# Fitting a helical minibinder to a response regulator

The site on this response regulator poses a mixed chemical problem. A patch of greasy side chains lies between clusters of acidic ones, so a binder has to cover nonpolar surface while accommodating negative charges that prefer water. The starting design is a 67-residue minibinder with two helices. All structures and binding changes here are computed predictions, with nothing observed in an experiment.

Target sequence: MNHATAHARILLVEDNDAIRLMTTDILSDEGYTVVAAEDAEVALQQLQNLPVFDLLLSDICLPGMNGRDLADNARVLYPSLPIVFMTGFAGAASARKDFLASGMRLLTKPFTLRDLLDTVRTSL

Starting binder: MREARDLELVGRLAVQLAARYAERMRRLSREDPGNPERRRYVMREVRRRMRRAYEAFMEALERAASQ

The binder's first helix lays L9, V10, L13 and L17 across the patch formed by target I19, M22, I26 and F111. Its second helix meets target A18, M22, D25 and D29. Each trial makes a few swaps in the working design, meaning the best binder so far, and is judged against it.

## Trial 1: L9→F + V10→A + L17→I

Binder L9 sits against target I19, K109, P110 and F111. V10 touches target A18, I19 and M22, and L17 touches target M22 and I26.

Computed binding goes up, and this becomes the working design. F9 keeps the same neighbours, A10 only grazes its own, and I17 retains just target M22. The aromatic ring may fill its space better than leucine, though no swap is tested alone.

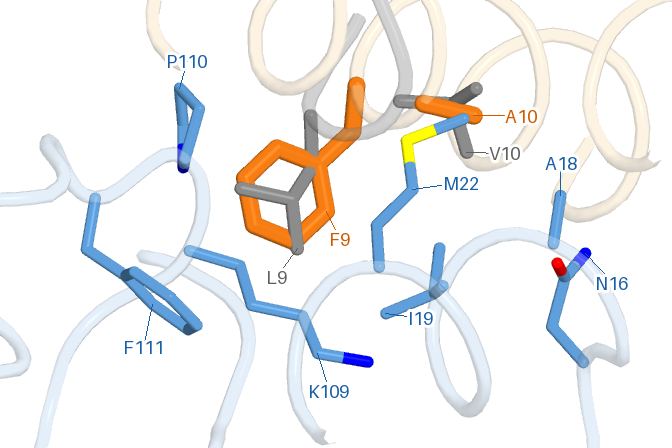
L9→F and V10→A, with old side chains gray, new ones orange, and target residues including I19, M22 and F111 blue. Dashes in these pictures mark polar contacts in a single prediction; the text follows the consensus of the predictions, so the two can differ.

## Trial 2: F9→D + R12→E + A60→K

Binder F9 rests between target I19 and the K109–F111 loop, R12 touches target P110, and A60 brushes target A18.

Computed binding goes down sharply, and no bound arrangement is reliably predicted. Replacing a ring with a carboxylate in nonpolar surroundings is a likely cause.

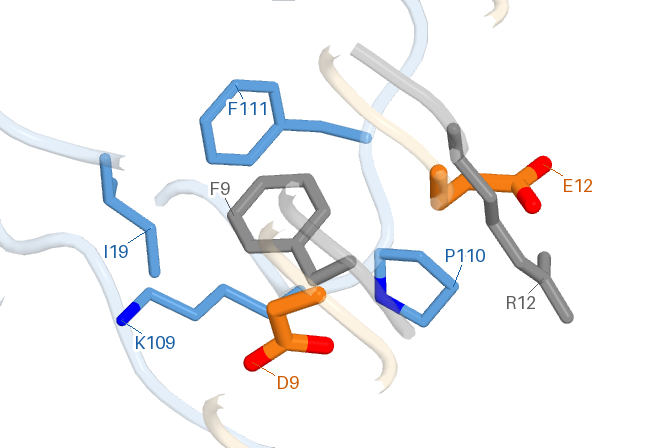
F9→D and R12→E beside target I19, K109, P110 and F111.

## Trial 3: R2→K + D6→N + F57→S

Binder R2 forms a salt bridge with target D15 and a hydrogen bond to the target's C61 backbone. D6 touches target I19, while F57 skims target A18 and M22.

This time computed binding goes down. K2 keeps both bonds, N6 adds target N16, and S57 loses target M22. Removing the aspartate's charge or the ring's bulk could be responsible.

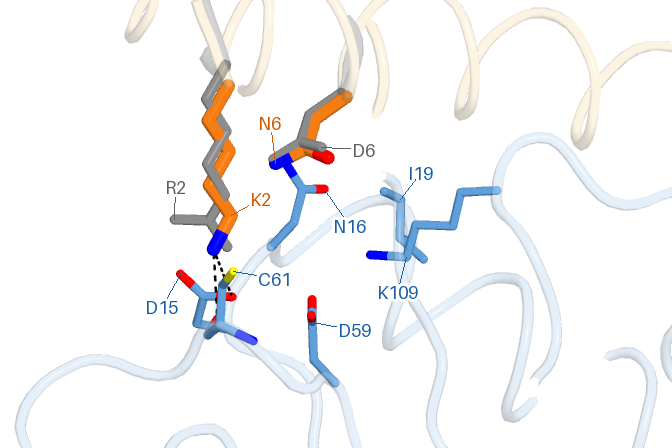
R2→K and D6→N near target D15, N16, I19 and C61.

## Trial 4: D6→E + R12→N + R20→L

Along the first helix, D6 meets target I19 and R12 meets target P110. R20 pairs with target D29 and E30 and leans on target L113.

Computed binding falls. E6 gains bonds to target N16 and K109 but approaches the target's acidic E14, D15 and D59. N12 loses contact, and L20 gives up both salt bridges. Added repulsion and lost attraction probably outweigh the gains.

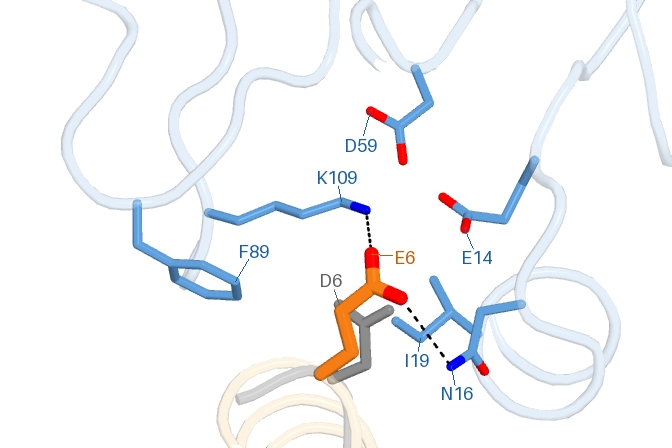
D6→E among target E14, N16, I19, D59 and K109.

## Trial 5: R2→K + R44→E

Binder R2 engages target D15 and C61, whereas R44, on the second helix, has no lasting contact.

Computed binding is about unchanged, so the working design stays. K2 keeps the salt bridge without the backbone hydrogen bond, and binder D6 pairs with target K109 while nearing target D15. Lysine seems adequate here, which points to the other swaps in trial 3.

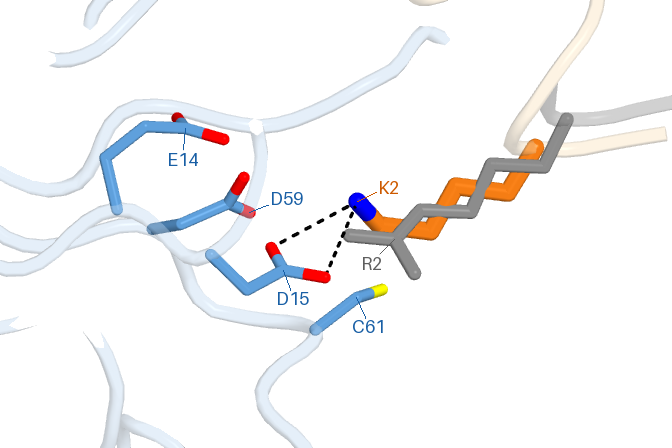
R2→K beside target E14, D15, D59 and C61.

## Trial 6: R2→E + R49→M + A53→S

Binder R2 pairs with target D15. R49 pairs with target D29 and hydrogen-bonds to the target's D25 backbone, while A53 touches target M22.

The swaps lower computed binding. E2 disengages, M49 rests on target D25 without either bond, and S53 stays on target M22. Losing two positive charges beside acids is the likely cost.

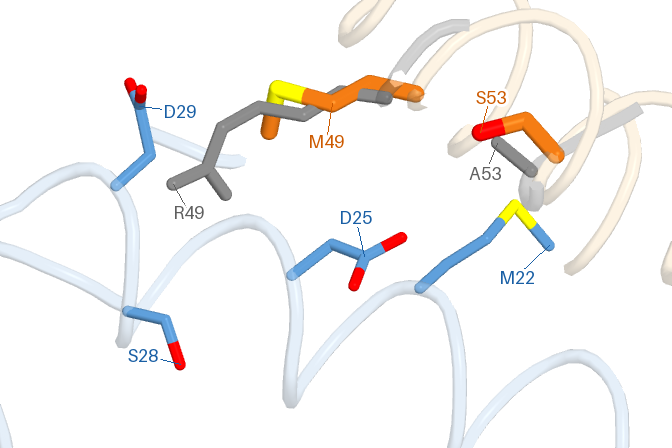
R49→M and A53→S near target M22, D25 and D29.

## Trial 7: Y21→H + R24→K + R49→T

All three binder residues meet target D29, Y21 by packing and the arginines through salt bridges.

Computed binding drops steeply. K24 keeps its bridge, but H21 only grazes target D25, and T49 touches that residue without arginine's bonds. A weaker hold on the acidic edge may explain the direction, though less clearly the size.

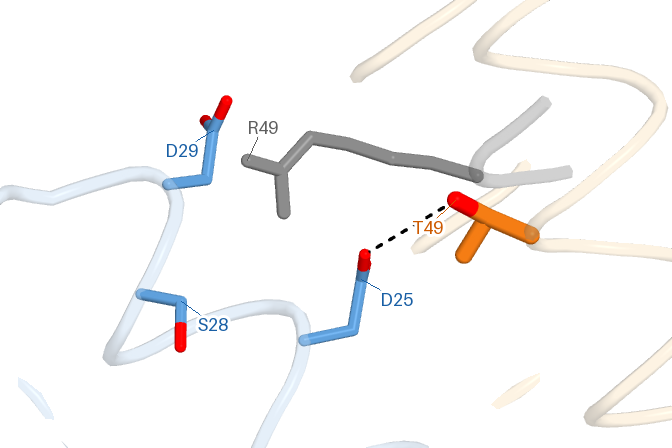
R49→T beside target D25, S28 and D29.

## Trial 8: Q16→G + R52→A

Binder Q16 lies against target T112 and L113, hydrogen-bonding to the latter's backbone. R52 lightly touches target L21.

Computed binding goes down. G16 keeps only a faint contact with target L113, and A52 has none. Glycine removes the hydrogen bond and tends to loosen helices, and either effect could contribute.

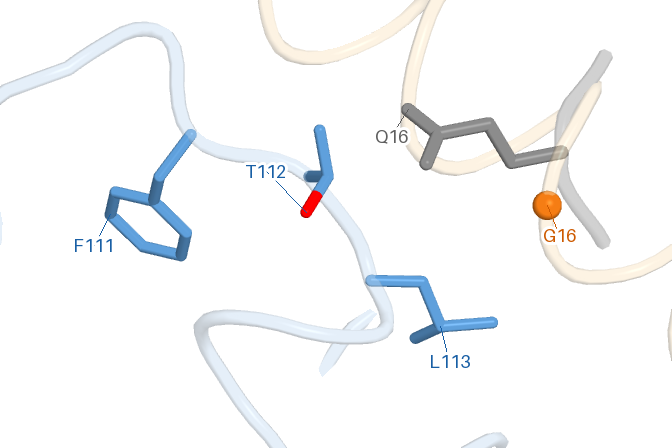
Q16→G beside target F111, T112 and L113.

## Trial 9: F9→Y + R20→K + R63→W

Binder F9 nestles between target I19 and the K109–F111 loop. R20 bridges to target D29 and E30, and R63 brushes target D17.

There is a large fall in computed binding, with no trustworthy placement of the binder. Tyrosine's hydroxyl may be hard to bury, but the shorter lysine or bulky tryptophan could also matter.

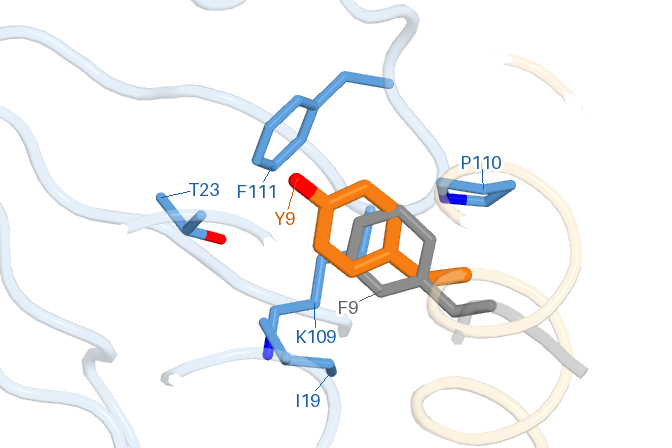
F9→Y among target I19, T23, K109, P110 and F111.

## Trial 10: A14→P + I17→L + F57→W

Binder A14 and I17 both rest on target M22, which F57 skims along with target A18.

Computed binding goes far down, leaving the complex's geometry uncertain. Proline is the natural suspect because it interrupts a helix's backbone hydrogen bonds, whereas L17 simply restores the starting residue.

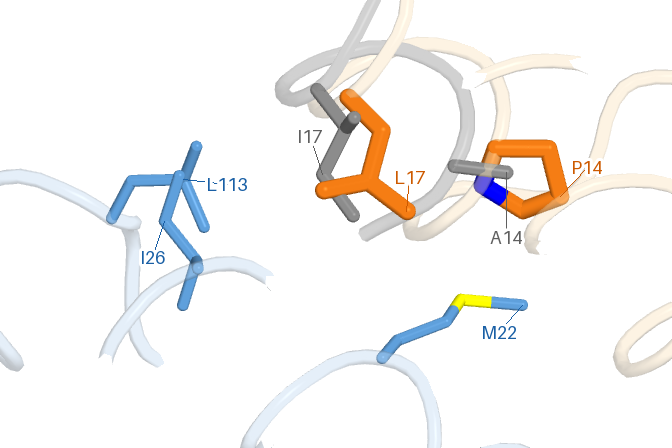
I17→L and A14→P, laid onto the earlier design's pose, near target M22, I26 and L113.

## Trial 11: R2→L + R12→K + A56→I

Binder R2 bonds to target D15 and C61, R12 touches target P110, and A56 sits on target A18.

The result is lower computed binding. L2 and K12 make no steady contact, and I56 shifts to target L21. As in trial 6, losing the positive charge at position 2 plausibly hurts, while isoleucine's own effect is unresolved.

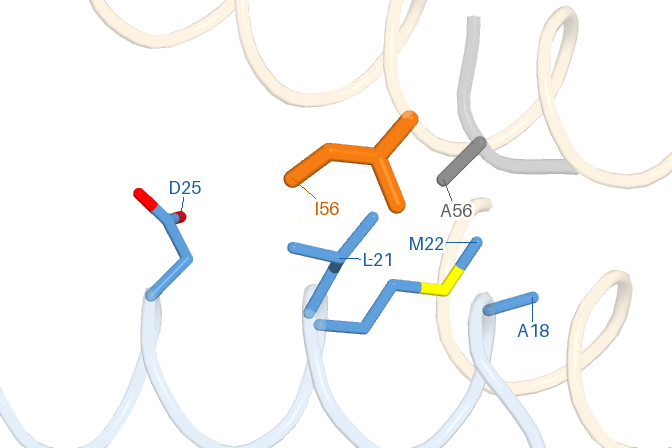
A56→I beside target A18, L21, M22 and D25.

## Trial 12: Q16→N + R49→Q + R52→N

Binder Q16 bonds to the target's L113 backbone, R49 holds target D25 and D29, and R52 grazes target L21.

Computed binding falls a long way, and the new contacts cannot be assigned with confidence. Asparagine may be too short for the backbone bond, and two positive charges vanish near an acidic surface.

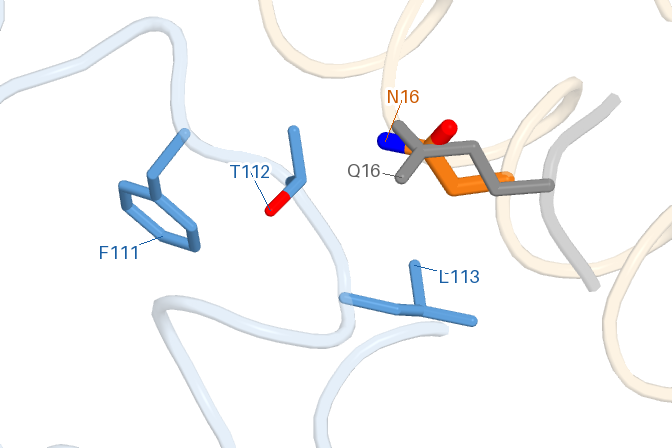
Q16→N near target F111, T112 and L113.

## Trial 13: R12→M + Y21→K + F57→M

Binder R12 leans on target P110 and Y21 on target D29. F57 just reaches target A18 and M22.

Computed binding goes down heavily, with no dependable bound structure. These modest original contacts do not explain so large a loss.

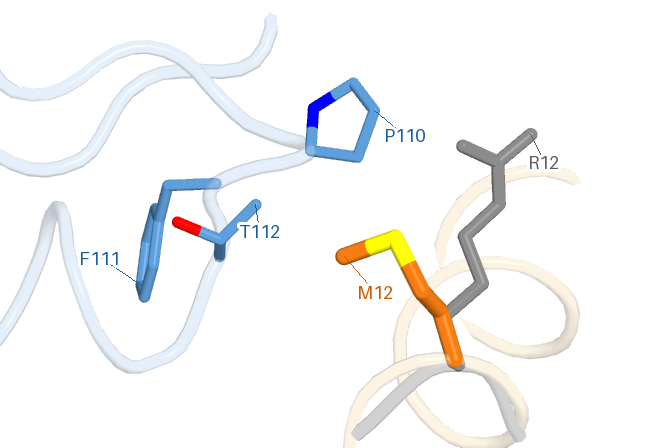
R12→M beside target P110, F111 and T112.

## Trial 14: A53→M + A56→V

These two alanines face the target from the second helix, A53 at target M22 and A56 at target A18.

Computed binding rises, and both swaps join the working design. M53 stays on target M22, while V56 spans target A18 and L21. The larger nonpolar side chains probably fill space that alanine leaves open.

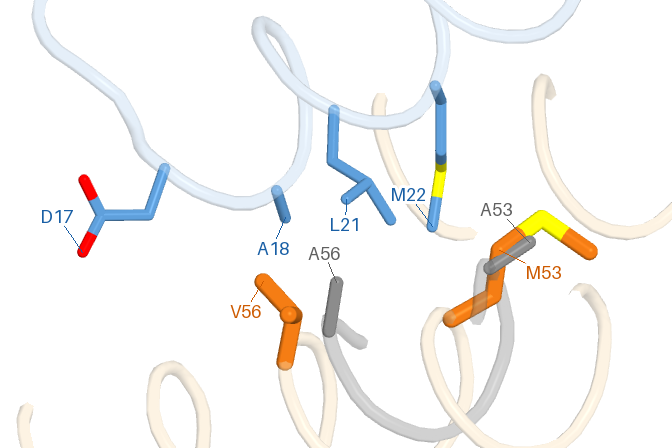
A56→V and A53→M against target D17, A18, L21 and M22.

## Trial 15: A14→L + Y21→L + N35→D

Binder A14 touches target M22. Y21 now hydrogen-bonds to target D25 and touches target D29, while N35, in the binder's loop, has no steady partner.

Computed binding goes up, and all three swaps carry forward. L14 rests on target M22, but binder L21 and D35 make no lasting contact. Binder I17 also gains target I26, and M53 gains target D25. Fuller coverage of the methionine may help, and the tyrosine's contacts appear dispensable here.

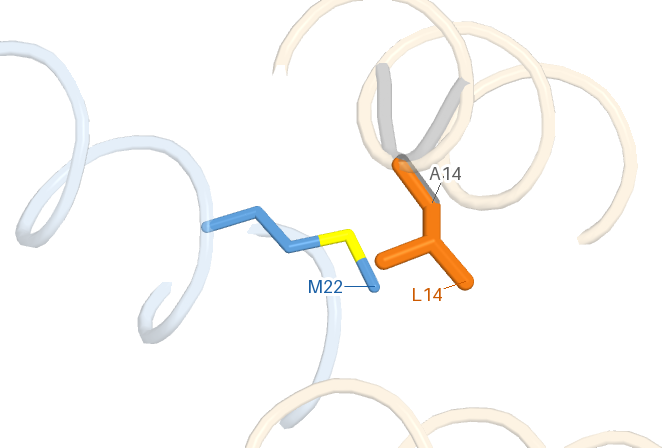
A14→L beside target M22.

## Trial 16: Q16→L + I17→A + E23→R

Binder Q16 holds target T112 and L113, I17 covers target M22 and I26, and E23 has no regular contact.

Computed binding drops sharply. L16 touches target L113 without a hydrogen bond, A17 only skims target D25 and I26, and R23 finds no partner. Losing a polar anchor and nonpolar packing together is the likely reason.

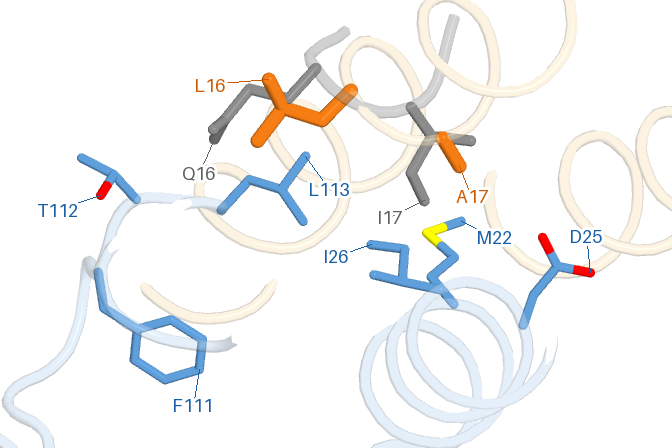
I17→A and Q16→L near target M22, I26, T112 and L113.

## Trial 17: R12→Q + E45→N + Y54→R

Binder R12 lies on target P110, while E45 and Y54 have no steady target contacts.

Computed binding holds about level, and the working design is kept. Q12 only brushes the proline, and N45 and R54 remain unengaged. Close packing at position 12 therefore seems to matter little.

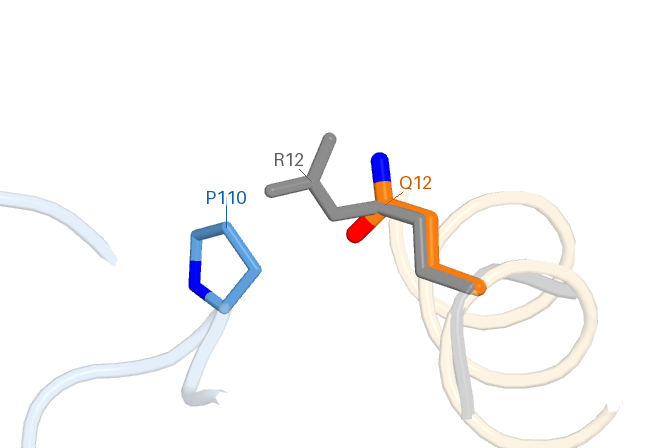
R12→Q beside target P110.

## Trial 18: R12→P + L14→V + R24→K

On the first helix, R12 meets target P110, L14 covers target M22, and R24 pairs with target D29.

Computed binding goes down by a wide margin. V14 and K24 keep their partners, but P12 loses contact. Binder A10 gains target M22, while M53 leaves target L21, M22 and D25. Proline may distort the first helix enough to unseat the second.

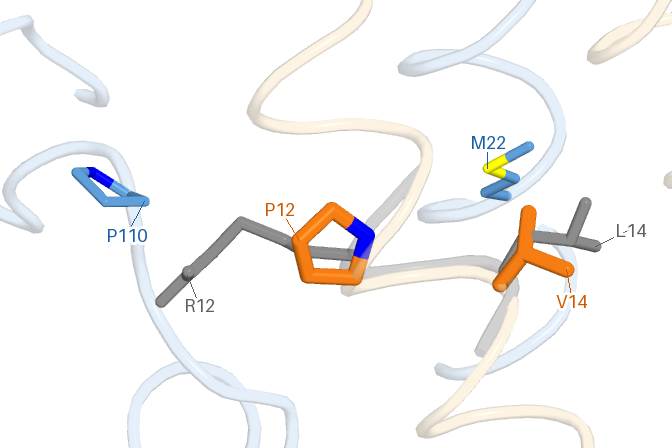
L14→V and R12→P near target M22 and P110.

## What this target wants

The best design comes from trial 15 and carries L9→F + V10→A + A14→L + L17→I + Y21→L + N35→D + A53→M + A56→V. Its computed binding is far above the start's, and its interface is confidently predicted.

Final binder: MREARDLEFAGRLLVQIAARLAERMRRLSREDPGDPERRRYVMREVRRRMRRMYEVFMEALERAASQ

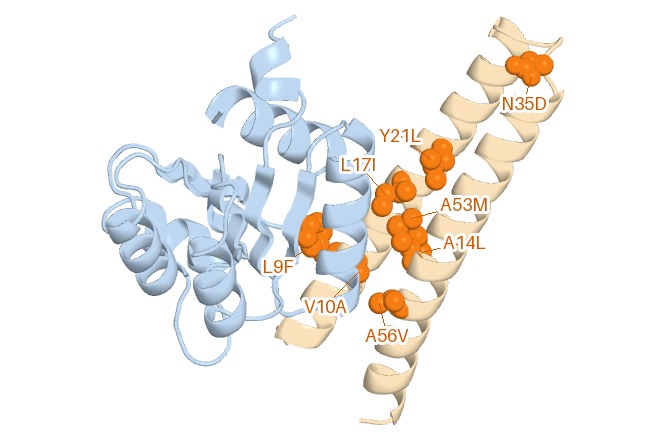
The final complex, with the target pale blue, the binder pale orange, and side chains that differ from the start as orange spheres.

The predictions favor a well-filled nonpolar centre. Binder F9 fits between target I19 and the K109–F111 loop. Binder L13, L14, I17, M53 and F57 surround target M22, and V56 covers target A18 and L21.

Around that centre, they favor long polar side chains. Binder position 2 suits arginine or lysine facing target D15, and glutamine at 16 reaches the target's L113 backbone. Arginines at binder positions 20, 24 and 49 meet the acidic edge of target D25, D29 and E30.

Because the swaps come in groups, individual roles remain inferences. The predictions argue against polar groups at binder position 9, a longer acid at 6, proline within the first helix, and giving up the backbone bond at 16 or the positive charges that pair with the target's acids.